Substitutions in a minibinder against Cse2/CasB

The target is Cse2/CasB, a type I-E CRISPR-associated protein from Methylococcales. Its site combines a helix near the N-terminus with neighbouring loops.

Target sequence: MSKPQDDYLKLIARYEQLDNGQKAMLRRASSPDDMMGIAAFYQLISATCFQLKQYEKQAAQLVYFLPWIEQRVKGKPLGRTLHEHGISEKRLFLVVRRESPDDLIQLRRIVQQIKPVAYADWSELGNLLFYWGKKNKHQLMRDFYLSSSSQTQEVIED

Starting 72-residue minibinder: SPVDEREVVRIIMRYFTPRVLEMYHALRRAHASGDERRVLRARLAILEEIERRNPTPRVRRAIRNVRAALAA

Folding the sequences together gives this model.
């Protein structure tokens, strides 16, 4: 069975191959848990490691965002994208200060604001959402306030 | 680049196969290099692989656009 990082792009591809009605059903979810009541969710995760029962919560978290974030090869960390699109610190703190699932509900509302649509490289974004928790909330904050070059500035040169 | 990256990625995800995934990793590496022509060549290779089984007007148009960018 493949590992999560090996299947994020496959999951995106399977989503893009759903019909419009199935995509619409996934968009209607009000929380990650709502996915367990949507047949299209199970069709989407089949043939990926995300179909495993032990990953059902994480799969729901991924799919909760999937209709709202388009795949890009040169995606930036989500926190950087939020900063560059003018998302306020106050809105970001609603995510950080809340517990699951309210933290993710607030984050998706923020993502839905991004015009014309949010973009990310799901090869990287997938891990943020799959391993969602305090560490990844802090990483989201770091990415919001610090540029990628600022975070790597201290790399030791040979 | 005049090539529409959104359209190329949509085509890749629409016609996704294990072979296309391997080639997508090469595209990711090309982007990391910062070499724009290497990116265009990687896009073309994937689109040509997709065209082999899916010779649609959409795929052919994307190929023409990448080839035009390479010729410039």
């Amino acid at each position: 069975m493949s590992k999560p990082q090996d299947d994020y792009l496959k999951l995106i591809a399977r989503y893009e191959q759903l019909d419009n009605g199935q995509k619409a059903m996934l968009r209607r979810a009000s929380s990650p848990d709502d996915m367990m009541g949507i047949a299209a969710f199970y069709q989407l995760i089949s043939a990926t490691c995300f179909q495993l029962k032990q990953y059902e919560k994480q799969a729901a978290q991924l799919v909760y965002f999937l209709p709202w974030i388009e795949q890009r090869v040169k995606g930036k960390p989500l926190g950087r994208t939020l900063h560059e699109h003018g998302i306020s610190e106050k809105r970001l703190f609603l995510v950080v200060r809340r517990e699951s699932p309210d933290d993710l509900i607030q984050l998706r509302r923020i993502v839905q604001q991004i015009k014309p649509v949010a973009y990310a490289d799901w090869s990287e974004l997938g891990n943020l959402l799959f391993y969602w928790g305090k560490k990844n909330k802090h990483q989201l904050m770091r990415d919001f306030y610090l540029s990628s070059s600022s975070q790597t500035q201290e790399v030791i040169e040979d | 680049s005049p090539v529409d990256e959104r359209e190329v990625v949509r085509i890749i995800m629409r016609y996704f196969t294990p072979r296309v995934l391997e080639m997508y990793h090469a595209l990711r590496r090309a982007h990391a290099s910062g070499d724009e022509r290497r990116v265009l060549r990687a896009r073309l290779a994937i689109l040509e692989e997709i065209e082999r089984r899916n010779p649609t007007p959409r795929v052919r148009r994307a190929i023409r656009n990448v080839r035009a960018a390479l010729a410039a």

All structures and binding outcomes here come from computation, and none has been measured. Each mutant is made from the parent, meaning the best binder so far.

1. What does F16W+L27M do, given that binder Phe16 rests on target Leu9, Lys10 and Ala13, and binder Leu27 on target Val73? Prediction: The mutant ranks far worse, with no reliable placement on the target. Both side chains remain hydrophobic, so shape may matter, but neither substitution can be blamed alone.

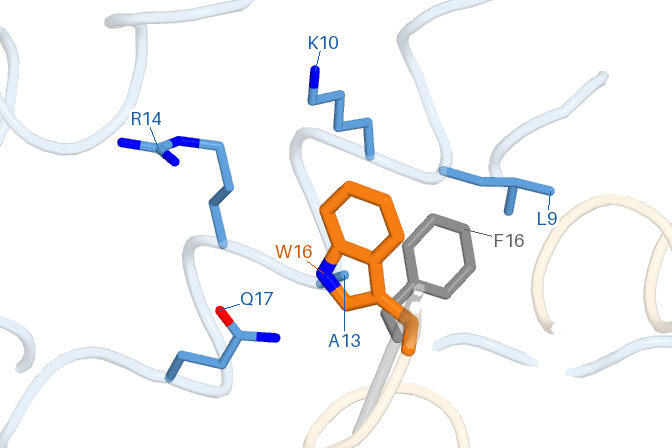
F16W is overlaid on the parent's pose, with the old side chain gray, the new one orange, and target residues including Leu9, Lys10 and Ala13 blue. Dashes in these pictures mark polar contacts in a single prediction; the discussion ignores those that don't recur across predictions.

2. In the binder's first helix, Arg6 and Arg10 form salt bridges with target Glu70, and Arg6 also packs against and hydrogen-bonds to target Tyr119. How does R6W+R10H fare? Prediction: It is expected to hurt greatly. No dependable complex emerges, perhaps because both positive partners of the glutamate disappear together.

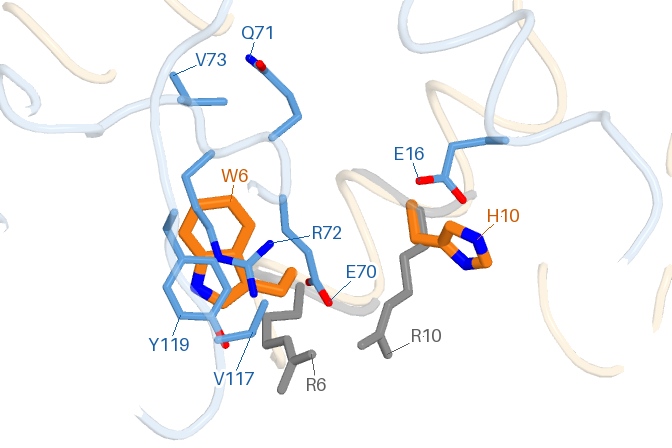
R6W+R10H is overlaid on the parent's pose near target Glu70 and Tyr119.

3. R6W+Y24Q+L27S+H31L replaces the same Arg6 and three residues of the binder's second helix. Tyr24, Leu27 and His31 all touch target Val73, with the tyrosine also reaching target Leu9 and Gln71, and the histidine target Lys74. What follows? Prediction: The mutant is far inferior by the score and has no clear docking position. Smaller polar side chains at 24 and 27 may dismantle the valine's hydrophobic cover.

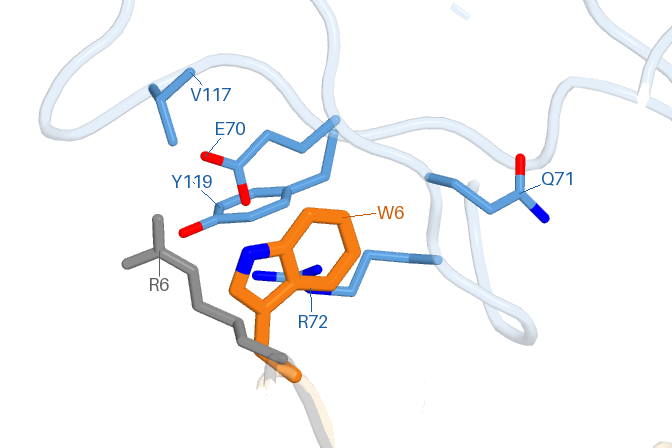
R6W is overlaid on the parent's pose beside target Glu70, Arg72 and Tyr119.

4. What if R6N+R10E replaces the two binder arginines paired with target Glu70? Prediction: This is predicted to diminish binding sharply, and the binder's placement becomes uncertain. Neither replacement can form those salt bridges, and the new glutamate may repel the target's.

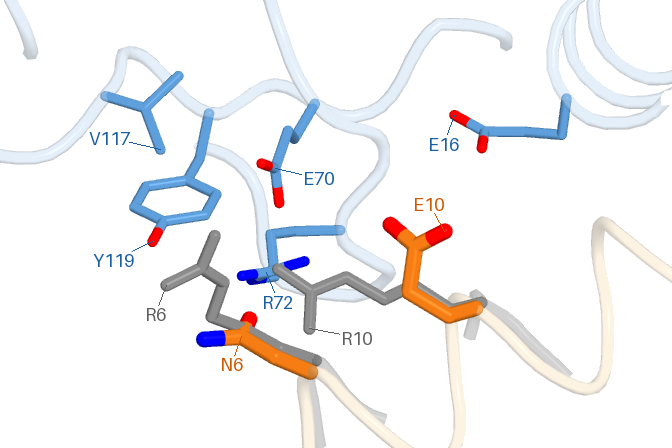
R6N+R10E is overlaid on the parent's pose near target Glu16, Glu70 and Tyr119.

5. Binder Met13, in the first helix, lies against target Ile12, Ala13 and Glu16, while binder Arg6 engages target Glu70 and Tyr119. How does R6H+M13F compare? Prediction: It ranks far better and becomes the parent. Binder Phe13 keeps the methionine's contacts, including a backbone hydrogen bond to target Gln17, and adds target Leu9 and Gln71. Binder His6 lies against target Arg72 and Tyr119, and binder Arg14 and Arg28 gain packing on target Gln17 and Val73, respectively. The phenyl ring plausibly fills the space between the target's helix and loop, though its effect is not isolated.

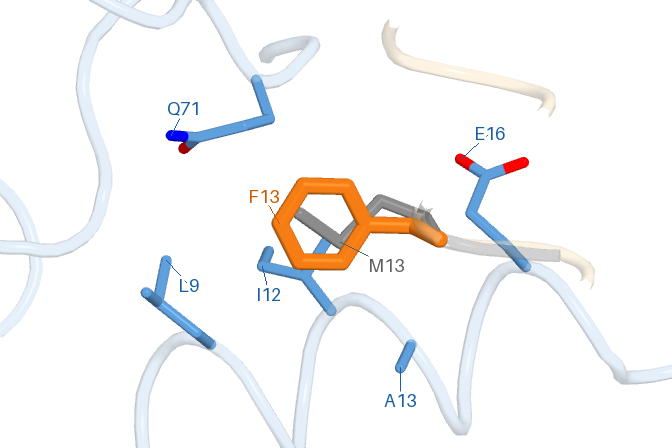
M13F is shown among target Leu9, Ile12, Ala13, Glu16 and Gln71.

6. H6R+F13I+F16L+R28Q changes both new residues, along with the binder's loop residue Phe16, on target Leu9 and Ala13, and its second-helix Arg28, which touches target Val73 and pairs with target Asp121. What happens? Prediction: The set is predicted to be very harmful, leaving no trustworthy pose. Smaller aliphatic side chains may cover the target helix less fully than two rings.

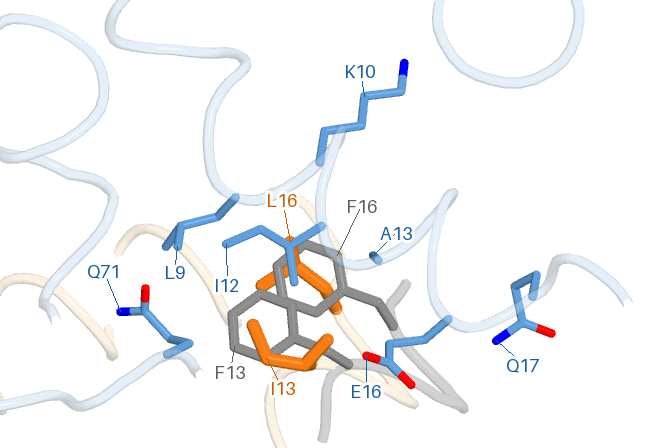
F13I+F16L is shown with target Leu9, Ile12, Ala13 and Gln71.

7. Binder Leu27 and Arg28 both contact target Val73, and the arginine bridges to target Asp121. What does L27A+R28Q do? Prediction: It ranks much worse and cannot be placed reliably. Lost hydrophobic packing or the lost salt bridge could be responsible.

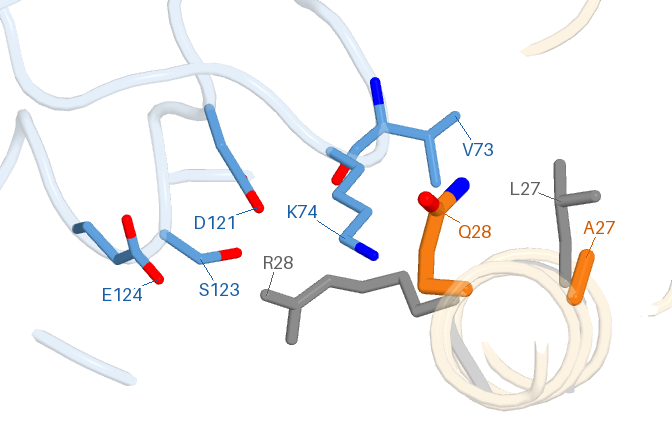
L27A+R28Q is overlaid on the parent's pose near target Val73 and Asp121.

8. In the binder's first helix, Glu5 has no steady contact, while Arg14 meets target Gln17 through packing and a backbone hydrogen bond. What about E5M+R14F? Prediction: The pair is expected to hurt badly, and no convincing complex forms. Hydrophobic side chains may suit these polar surroundings poorly.

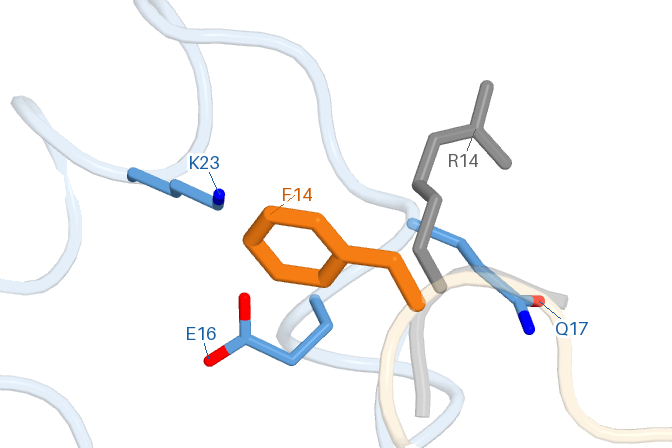
R14F is overlaid on the parent's pose beside target Glu16, Gln17 and Lys23.

9. Binder His6 touches target Arg72 and Tyr119, binder Phe16 covers target Leu9 and Ala13, and binder Arg28 pairs with target Asp121. Glu36, in the binder's third helix, has no steady partner. How does H6R+F16L+R28E+E36R rank? Prediction: It is far inferior by the score. Binder Arg6 lies on target Val117 and Tyr119, binder Leu16 reaches only target Ala13, and binder Glu28 sits near target Asp121. Thinner packing and like-charge repulsion probably contribute.

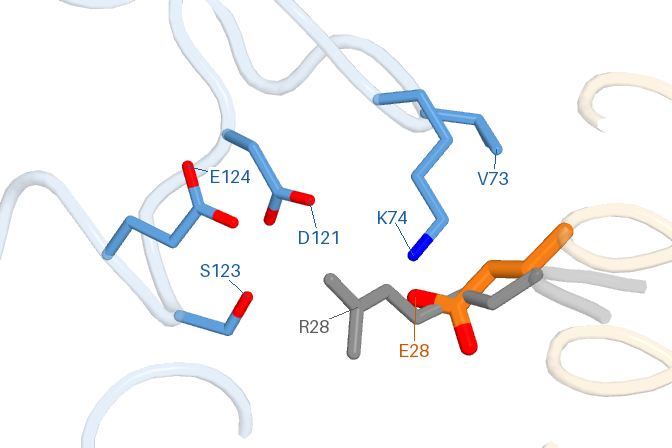
R28E is shown with target Val73, Asp121 and Glu124.

10. R28Q+R43E replaces binder Arg28, which contacts target Val73 and Asp121, and binder Arg43, a third-helix residue without steady target contact. What is the result? Prediction: It is predicted to be helpful, and the mutant becomes the parent. Binder Gln28 still touches target Val73, but the salt bridge is gone, so these contacts do not explain the gain. The bridge appears dispensable, which points to L27A as the likelier problem in mutant 7.

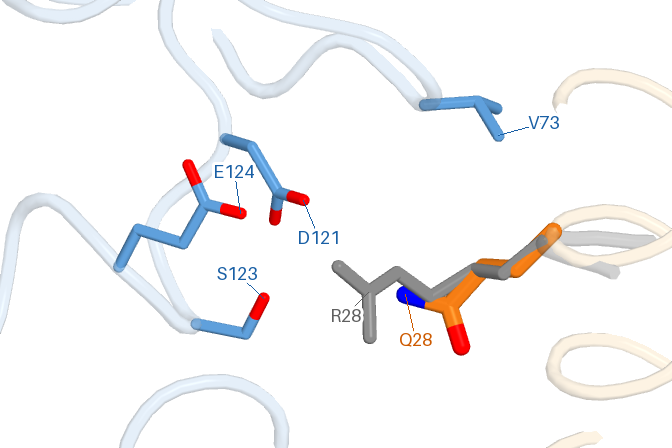
R28Q is shown beside target Val73 and Asp121.

11. Binder Glu5 now pairs with target Arg72, binder His6 touches target Tyr119, and binder Phe16 covers target Leu9 and Ala13. Binder Ala30 has no steady contact. What does E5R+H6R+F16L+A30L do? Prediction: It is predicted to diminish binding greatly, with no settled pose. Binder Arg5 may repel target Arg72, and leucine again removes the loop's ring, but the causes cannot be separated.

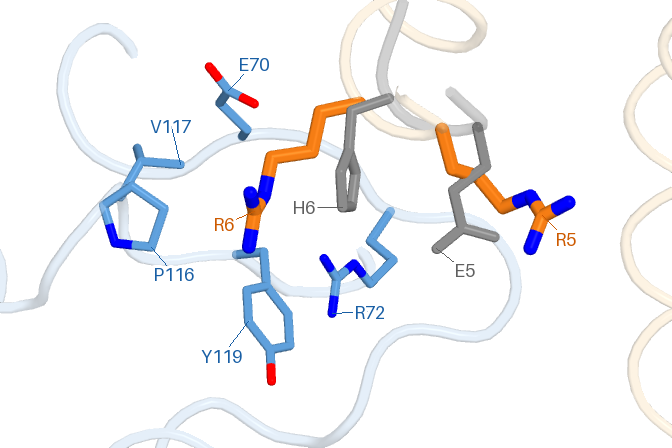
E5R+H6R is shown near target Glu70, Arg72 and Tyr119.

12. With binder Phe16 on target Leu9 and Ala13, and binder Leu27 on target Val73, how does F16W+L27A fare? Prediction: It ranks far worse. Binder Trp16 touches only target Ala13, binder Ala27 loses the valine, and binder Phe13 loses its backbone hydrogen bond to target Gln17. As in mutant 7, alanine may be too short, although it is not tested alone.

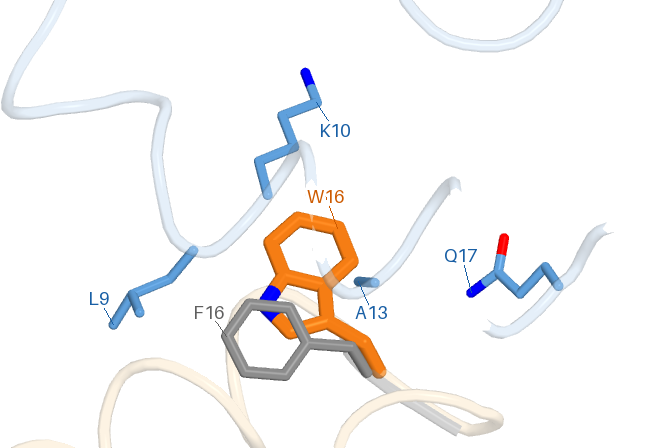
F16W is shown with target Leu9, Lys10, Ala13 and Gln17.

13. V9I+L27Y enlarges the binder's first-helix Val9, which lies against target Gln71, and its Leu27, against target Val73. What is the effect? Prediction: The pair is predicted to be strongly harmful. Both positions keep their partners, while binder Glu5 loses its salt bridge to target Arg72. Extra bulk might shift the binder, but the contacts explain little of so large a drop.

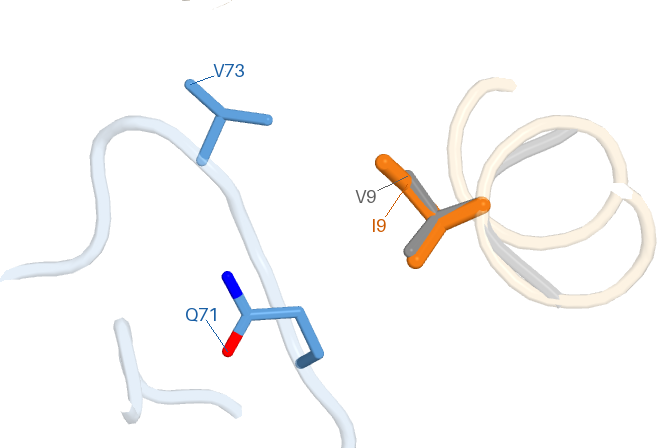
V9I is shown beside target Gln71 and Val73.

14. Binder Val9 touches target Gln71, binder Arg10 pairs with target Glu70, and binder Phe16 covers target Leu9 and Ala13. Pro55, in a binder loop, has no steady contact. What comes of V9S+R10K+F16W+P55N? Prediction: The mutant is superior by the score and becomes the parent. Binder Ser9 hydrogen-bonds to the backbone of target Gln71, binder Lys10 forms a salt bridge with target Glu16, and binder Trp16 keeps both of the ring's partners. Binder His6 trades target Tyr119 for a hydrogen bond to target Glu70, and binder Leu21 and His25 reach target Asp6, though the bridge to target Arg72 is lost. The new polar pairings may drive the gain, but no substitution earns sole credit. Tryptophan is tolerated here, casting suspicion on the position 27 substitutions in mutants 1 and 12.

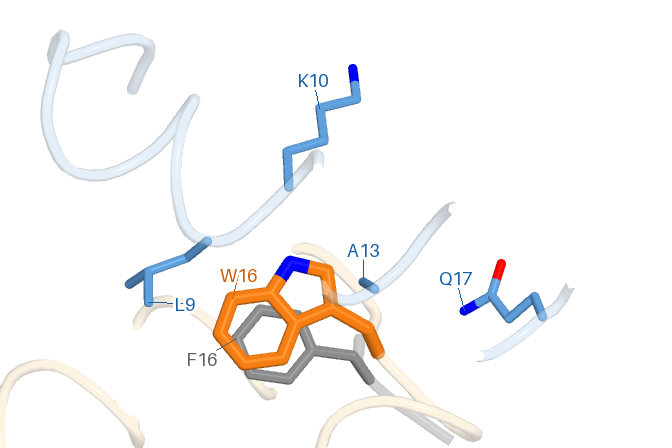
F16W is shown near target Leu9, Lys10, Ala13 and Gln17.

15. Binder Glu5 now only grazes target Arg72, and binder Arg14 keeps its backbone hydrogen bond to target Gln17. How does E5I+R14Y compare? Prediction: It is expected to hurt considerably. Each new side chain packs against the old one's partner, yet binder Leu21 and His25 lose target Asp6. Added packing along the first helix may come at the second helix's expense.

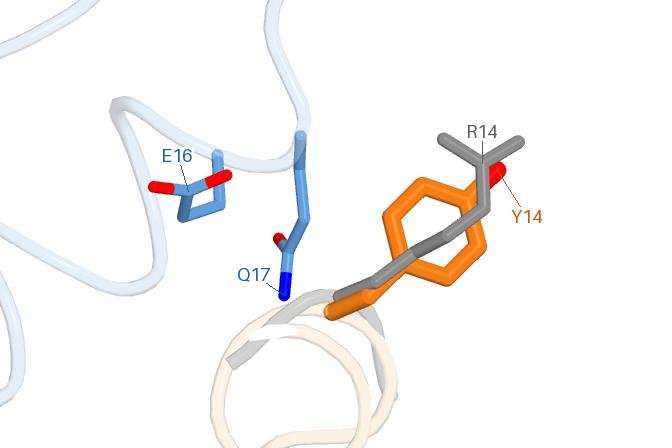
R14Y is shown beside target Glu16 and Gln17.

16. Binder Phe13 spans target Leu9, Ile12, Ala13, Glu16 and Gln71, and binder His31 rests on target Val73 and Lys74. What does F13V+H31Q do? Prediction: It ranks far worse, without a credible bound arrangement. Valine is probably too small to span the ring's patch, and losing the histidine may add to the cost.

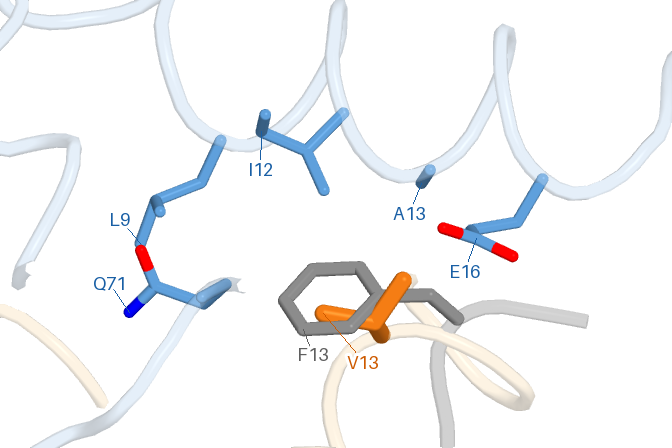
F13V is shown among target Leu9, Ile12, Ala13, Glu16 and Gln71.

The best design is mutant 14, which ranks far better than the start and carries R6H+V9S+R10K+M13F+F16W+R28Q+R43E+P55N.

Final sequence: SPVDEHEVSKIIFRYWTPRVLEMYHALQRAHASGDERRVLRAELAILEEIERRNNTPRVRRAIRNVRAALAA

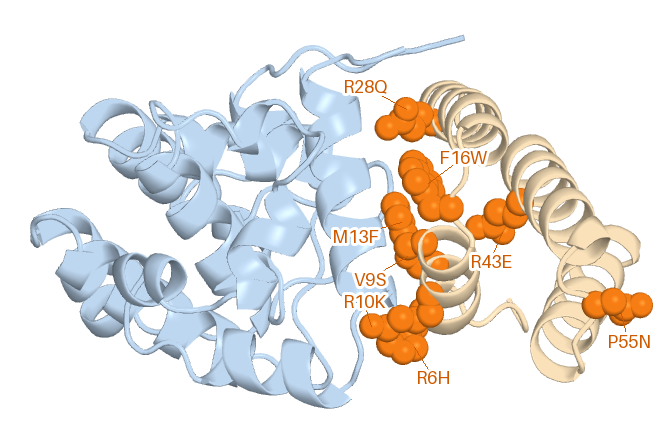
The whole final complex shows the target in pale blue, the binder in pale orange, and side chains that differ from the start as orange spheres.

The predictions favor an aromatic centre on the binder: phenylalanine at 13, linking the target helix to target Gln71, and phenylalanine or tryptophan at 16, over target Leu9 and Ala13. They also favor keeping binder Tyr24, Leu27 and His31 around target Val73.

Around this centre they favor polar side chains, with binder His6, Ser9, Lys10, Arg14 and His25 meeting target Glu70, Gln71, Glu16, Gln17 and Asp6, respectively. Glutamine serves at binder position 28 without a salt bridge.

On the binder, they disfavor small aliphatic replacements at 13 or 16, replacing Leu27, hydrophobic or aromatic residues at 5 and 14 together, and like charges facing target Glu70, Arg72 or Asp121. Every mutant combines substitutions, so these preferences for single positions remain inferences.